Engineer: The target is an Hpt domain-containing protein from Phyllobacteriaceae: MTQMNDSRTDLIDGRHLDRQTMGDPRLAAELLGMFVVQLDAALRELADAGPQRRIAIAHALKGTARSLGIPAVADCAVALESPLADRTIVDRLSRITALLREEVGRRESHPG

The starting antibody Fv, numbered sequentially along each chain, is: VH: QVQLQQSGPELVRPGVSVKISCKGSGYTLTNALMHWVKQSHAESLEWIGVILARNGKTNYNQKFKDKATMTVDISSSTAYLELARLTSEDSAIYYCARQYLPDDFRAYWGQGTLVTVSS VL: DIVMTQTPKFLLVSAGDKVTITCKASQSADQYVTWYQQKPGQSPKLLIYYEDSRFAGVPDRFTGSGYGTDFTFTISTVQAEDLAVYFCQQNYDPPLTFGGGTKVEIK

Predicted structure:
Amino acid sequence: MTQMNDSRTDLIDGRHLDRQTMGDPRLAAELLGMFVVQLDAALRELADAGPQRRIAIAHALKGTARSLGIPAVADCAVALESPLADRTIVDRLSRITALLREEVGRRESHPG
Amino acid sequence: QVQLQQSGPELVRPGVSVKISCKGSGYTLTNALMHWVKQSHAESLEWIGVILARNGKTNYNQKFKDKATMTVDISSSTAYLELARLTSEDSAIYYCARQYLPDDFRAYWGQGTLVTVSS
Amino acid sequence: DIVMTQTPKFLLVSAGDKVTITCKASQSADQYVTWYQQKPGQSPKLLIYYEDSRFAGVPDRFTGSGYGTDFTFTISTVQAEDLAVYFCQQNYDPPLTFGGGTKVEIK
């Protein structure tokens, strides 16, 4: 059973994440923490990436985001695959990453 | 190179139990979900359940709760499906399918294990 | 349990034809539907996950779409090697139920 947070209720599809982790809150926090690390690395690389590398990064982010139930990141990843992608998408991804980091911290403090 | 190798075909009499193995290679099991699927005929796939390799936690399709027992031996990278008190209705091909977290799909399937229950 | 009603059960088509397969869920499966291909004598092969995402190496002619209760799988220009049984599966609410399958044959 996934606990909803008022400020973050739409960031994570809690039912999907709960199914993926078999209701294990420590595993959920671990997987989300690993994704934040992946996002931080991706954001650093996107600063200088050419189109082929950007698309490869976006594809990897999209897969993980969908698997963990994080539609805002998946949407950014889809937009990053476009030849018209610009810095506003990267800025949005950075903000979402900050929100995810807060959620990971909350889950590590309240694992039930 | 992820590979799932299942144990060979079983021909058994009604009333006995069988234990099917599914041995993986090429990755760690800590984030693996192992699914089991029954195929009675070409157009009939049924989800039996899933086991989380890191701690053995299970979720069974209620239809199979009294029939199937799923276990994992992490040290040998092997998942097991035990089918109890077999009847002719249990004759089928049984597949293991592996899902790696955080992925939400089953991309890696064993070759299937045919179980035939003779009357 | 979410019942996945898959139609049609059988298609006989010519190479180059468009194939359309539908799965209807008895209650919402949101976006969590996968599509598999199973060729004779083989294990199921993942084609589409999360309703519209192609798995690595899957040709562009295979597409998925849908949301909620109505899901569609399409082969835009069917080829001889696409002879198989196709299945949907919902991944939203256990038990993770499959559709009844669609056998696709090529004239």

Analyst: All structures and outcomes here reflect how a computational model sees the interface, and none is an experimental measurement.

Engineer: The first step is VH L33K with VL N91D. What do those residues touch, and how does the pair fare?

Analyst: VH L33, in CDR-H1, only grazes target Q20 and M22, while VL N91, in CDR-L3, makes a backbone hydrogen bond to target R19. The pair is predicted to bind better and becomes the parent. VH K33 hydrogen bonds to the backbone of R19 and Q20 and packs against M22, although VH N59 loses its M22 contact. VL D91 hardly reaches R19. A long amine donor plausibly suits those backbone carbonyls, but the two changes cannot be credited separately.

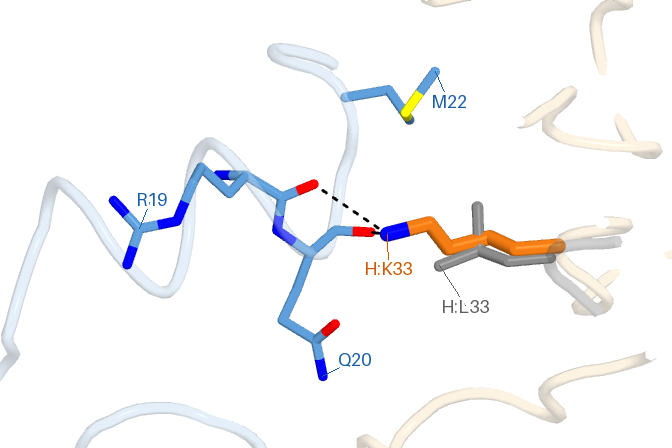
VH L33K beside target R19, Q20 and M22, with the old side chain gray, the new one orange and target residues blue. The close-ups each come from a single predicted structure, whose polar contacts are dashed; the description keeps to bonds found in a majority of the models.

Engineer: Next is VL P94D, where the CDR-L3 proline rests against target R19.

Analyst: Predicted affinity rises, so this change is carried forward. VL D94 forms a salt bridge with R19, and VL D91 now does too. The likely reason is that carboxylates complement the arginine's positive charge, which proline cannot do.

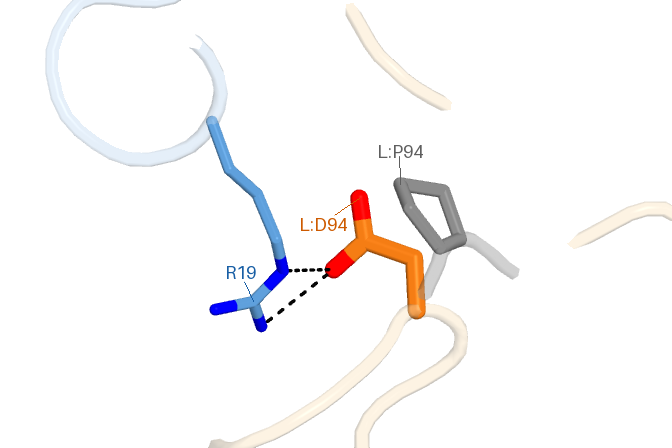
VL P94D beside target R19.

Engineer: What about VH D103S with VL Y50F?

Analyst: VH D103, in CDR-H3, brushes target S67, and VL Y50, in CDR-L2, lies against target R66. The calculation has no preference, and the parent stays. The serine is just as marginal, while the phenylalanine packs against R66 and S67. The ring seems sufficient here without its hydroxyl.

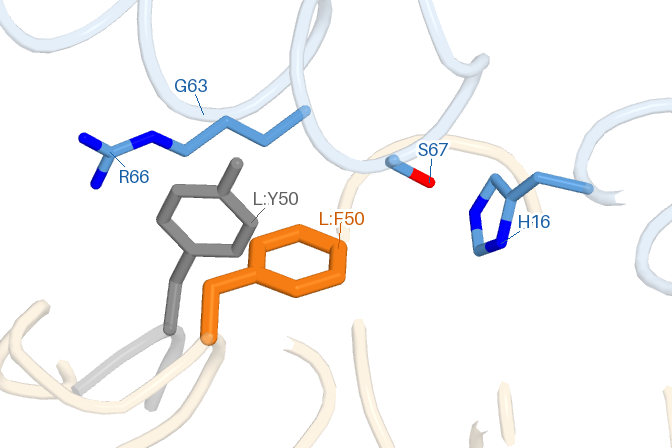
VL Y50F with target H16, G63, R66 and S67.

Engineer: Now VH N55T with VL Y92F.

Analyst: In this parent, VH N55 in CDR-H2 only skims target D24. VL Y92 in CDR-L3 makes backbone hydrogen bonds to target R15 and R19 and packs against R15. Predicted affinity is about the same, so neither change is kept. The threonine still skims D24, and the phenylalanine retains only a faint R19 contact. VH D104 gains a hydrogen bond to target Q20, which may offset the loss.

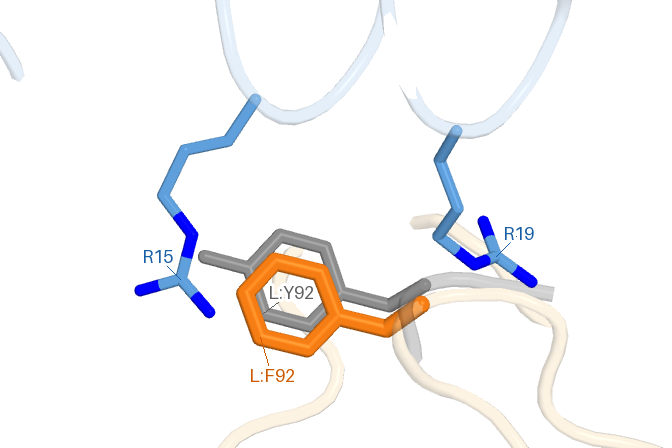
VL Y92F near target R15 and R19, in the variant that also has VH N55T.

Engineer: And VL Y92F alone, starting from those same contacts with R15 and R19?

Analyst: It is neither favored nor disfavored by the calculation, and the tyrosine stays. VL F92 keeps the backbone bond to R19 but leaves R15, and VH D104 again bonds to Q20. Backbone bonding needs no side-chain hydroxyl, which may explain the tolerance.

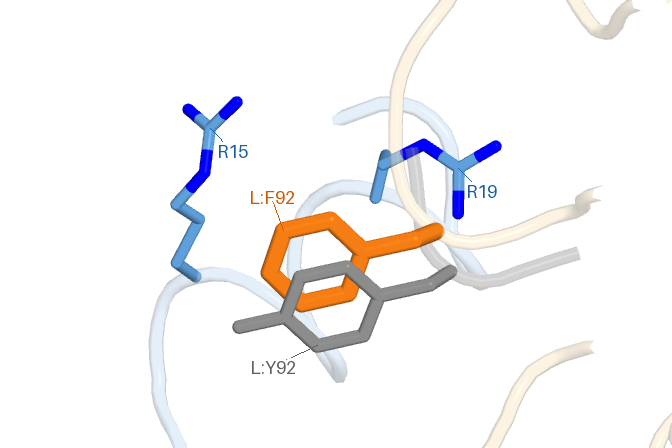
VL Y92F on its own, near target R15 and R19.

Engineer: Suppose VL Y92F comes with VH D104S.

Analyst: The tyrosine starts from the same arginine contacts, and VH D104, in CDR-H3, has no consistent partner in the parent. Predicted binding holds level, so the parent is unchanged. VH S104 settles against target S67, and VL F92 now keeps its backbone bond to R15 instead. Across these variants, the tyrosine's hydroxyl looks dispensable.

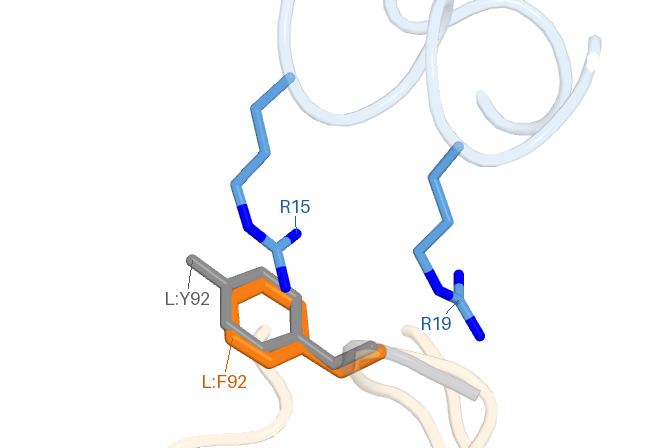
VL Y92F near target R15 and R19, in the variant that also has VH D104S.

Engineer: VL Y32S replaces a CDR-L1 ring that lies against target H16. What happens?

Analyst: Predicted affinity hardly moves, and the change is not adopted. The small serine has no lasting target contact, while VH K33 picks up a hydrogen bond to the backbone of target R19. Either the H16 contact contributes little in this parent or that bond compensates.

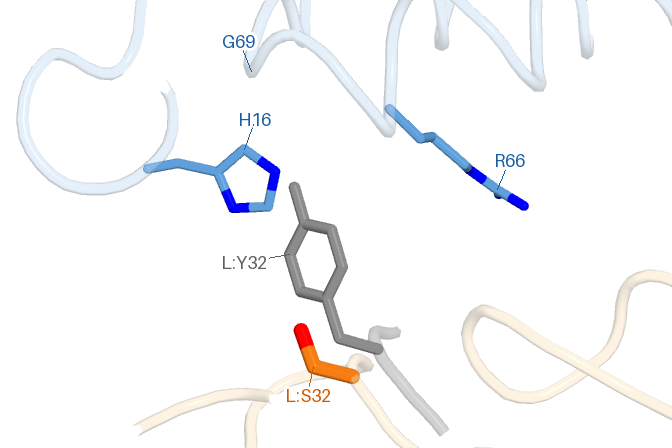
VL Y32S with target H16, R66 and G69.

Engineer: Then comes VH D103V with VL L96F.

Analyst: Both start at the fringe, VH D103 by target S67 and VL L96, in CDR-L3, by target R19. The pair is predicted to bind about as well as the parent, which stays. The valine just reaches target T64, the phenylalanine packs against R19, and VH N59 returns to target M22. However, VL D91 loses its salt bridge to R19, so extra packing may be traded for charge pairing.

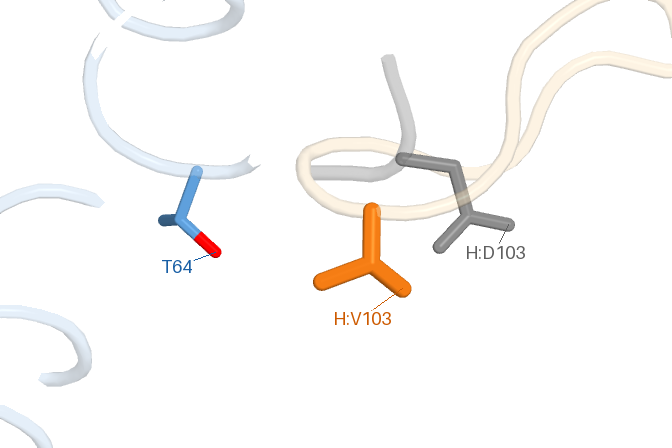
VH D103V near target T64.

Engineer: How about VH T58V, at a CDR-H2 position that only grazes target M22?

Analyst: The calculation is indifferent, so the threonine remains. Valine has nearly the same shape and is equally peripheral to M22, so swapping a hydroxyl for a methyl probably alters little that the target meets.

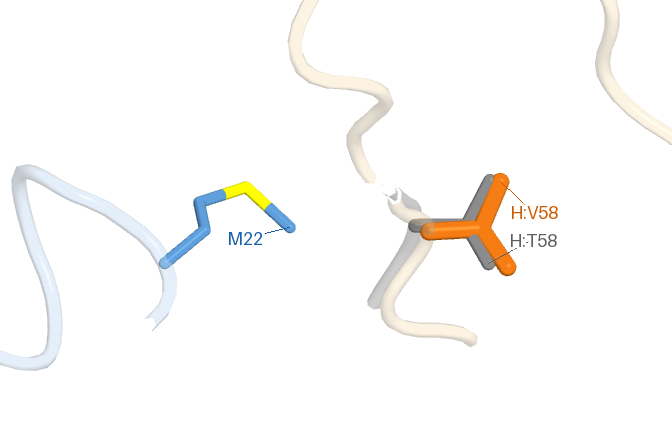
VH T58V near target M22.

Engineer: Next is VH N31Y in CDR-H1. The asparagine makes only slight contact with target L27 and L31.

Analyst: This change is predicted to stabilize the complex and joins the parent. VH Y31 packs against target L27, E30, L31 and M34 and hydrogen bonds to E30. Tyrosine appears well matched to this helix face, since its ring covers hydrophobic side chains that asparagine scarcely reaches, and its hydroxyl can serve the neighboring carboxylate.

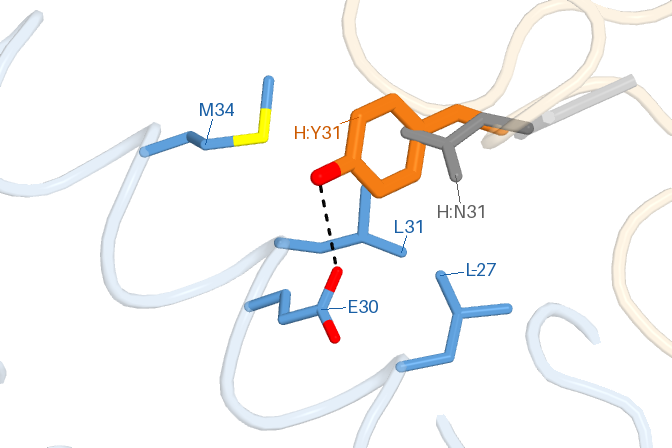
VH N31Y with target L27, E30, L31 and M34.

Engineer: VL D52E lengthens a CDR-L2 side chain that has a salt bridge with target R66. Does that matter?

Analyst: Predicted affinity is essentially unchanged, and the aspartate is retained. Glutamate makes the same bridge, suggesting that either length can pair with R66. Some other contacts drop away without evident cost: VH K33 packing with target Q20, VH L52 with target M22, and the VL Q31 hydrogen bond to R66.

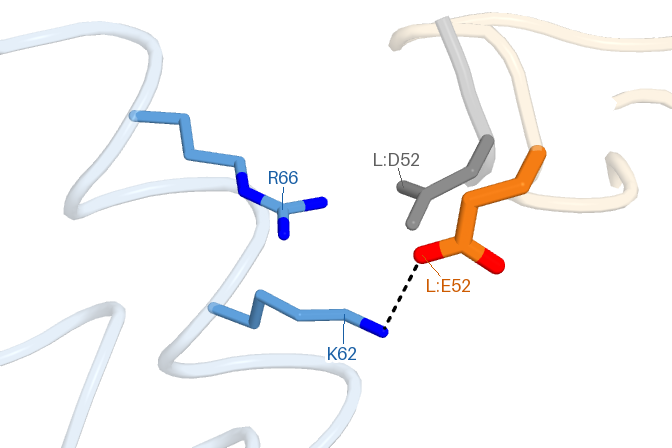
VL D52E with target K62 and R66.

Engineer: What of VH N55T/Q99T together with VL Q31V?

Analyst: Each old residue makes a hydrogen bond to the target in this parent: VH N55 to D24, VH Q99 in CDR-H3 to Q20, and VL Q31 in CDR-L1 to R66. The combination is favored by the calculation, and all three changes are carried forward. Those bonds disappear. VH T55 only skims D24, VH T99 has no consistent contact, and VL V31 packs against R66. VH K33 stops packing with Q20, but VH D104 now does so and makes a backbone hydrogen bond to target S67, while VL Y32 gains R66 packing.

Engineer: Why would that trade help?

Analyst: The shorter side chains may let neighboring residues settle closer to the target. VH N55T made no clear difference alongside VL Y92F, but that was in an earlier parent, and none of these changes is isolated.

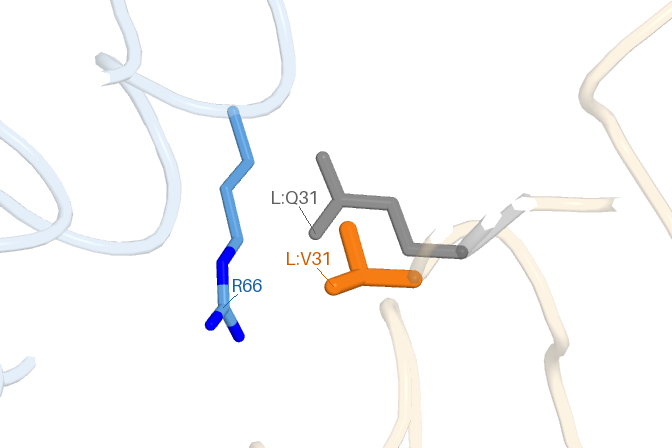
VL Q31V beside target R66.

Engineer: Now VH K33F with VL V31T/D93H.

Analyst: VH K33 hydrogen bonds to the backbone of target Q20, VL V31 packs against target R66, and VL D93, in CDR-L3, has a salt bridge with target R15. Predicted affinity falls sharply, and the set is discarded. The phenylalanine packs against target T21, M22 and L27 but cannot donate the lysine's bond. The threonine hardly reaches R66, and the histidine offers R15 only a hydrogen bond. VH D104 loses Q20 and S67, and VH R54 loses its L27 packing, although VL Y49 gains target G63 and VL Y50 bonds to Q20. The lost polar anchors are a plausible cause, but no single change can be blamed.

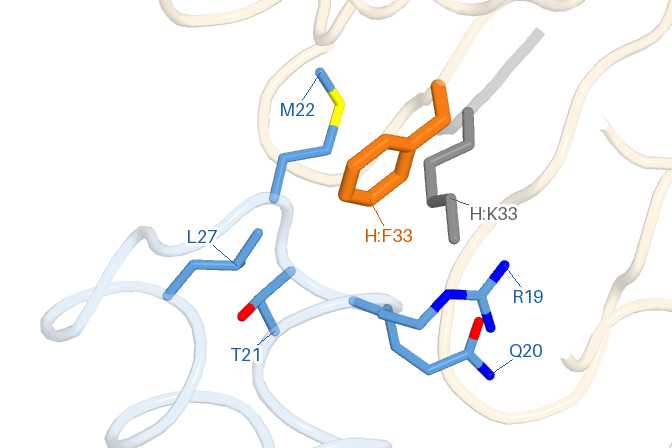
VH K33F with target R19, Q20, T21, M22 and L27.

Engineer: VH I51M alters a CDR-H2 residue with no regular target contact. Any effect?

Analyst: The calculation rates it level with the parent, so isoleucine stays. Methionine makes only a glancing contact with target M22, presumably too little to matter.

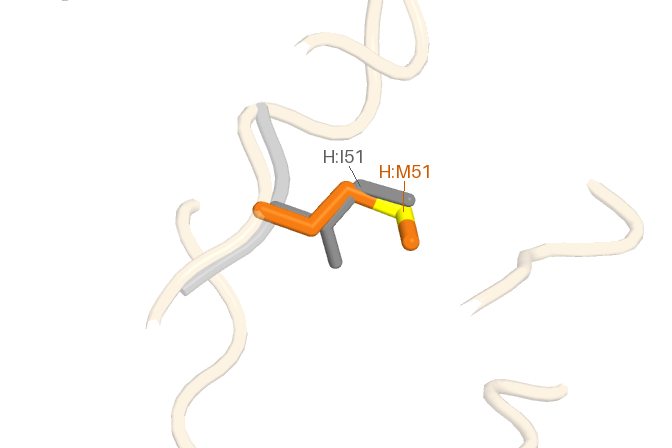
VH I51M, with no target residue close enough to be drawn.

Engineer: And VH T55L, where the threonine skims target D24?

Analyst: It is predicted to bind much like the parent and is not kept. Leucine packs against D24, but a hydrocarbon cannot pair with a carboxylate, which may be why closer contact brings no gain.

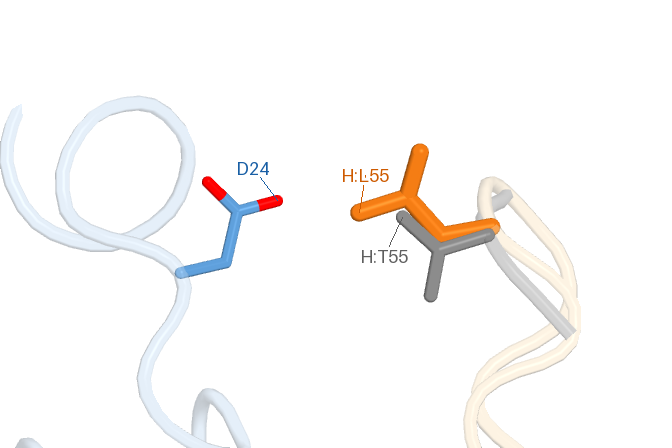
VH T55L beside target D24.

Engineer: Which design is best overall?

Analyst: The one carrying VH N31Y/L33K/N55T/Q99T and VL Q31V/N91D/P94D. Its predicted affinity is far higher than the starting design's, and its interface is modelled with confidence. Its sequence is: VH: QVQLQQSGPELVRPGVSVKISCKGSGYTLTYAKMHWVKQSHAESLEWIGVILARTGKTNYNQKFKDKATMTVDISSSTAYLELARLTSEDSAIYYCARTYLPDDFRAYWGQGTLVTVSS VL: DIVMTQTPKFLLVSAGDKVTITCKASQSADVYVTWYQQKPGQSPKLLIYYEDSRFAGVPDRFTGSGYGTDFTFTISTVQAEDLAVYFCQQDYDDPLTFGGGTKVEIK

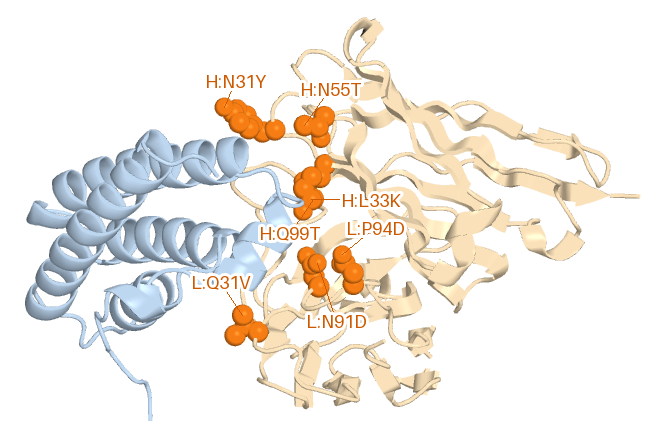
The whole final complex, with the target pale blue, the binder pale orange and side chains that differ from the start as orange spheres.

Engineer: So what does this target want from a binder?

Analyst: The predictions favor acidic side chains facing its basic residues: VL D91 and D94 at target R19, VL D93 at R15, and VL E51 and D52 at R66, with D52 also reaching K62. VL V31, Y32 and Y50 pack around R66. On the hydrophobic face, they favor a large aromatic with a polar tip at VH 31, covering target L27, L31 and M34 and bonding to E30, which VH R54 also pairs with. VH V50, L52, L101 and P102 supply nonpolar packing from target M22 across to L68, and VH K33 provides a long donor for the Q20 backbone.

The clearest single-change gains are VL P94D and VH N31Y. The substitutions tried at VH 51, 58 and 103 and VL 92 offer no predicted benefit, nor does extra bulk at VH 55. The predictions argue against giving up the VH 33 donor, the VL 31 packing and the VL 93 charge together, even in exchange for more hydrophobic contact.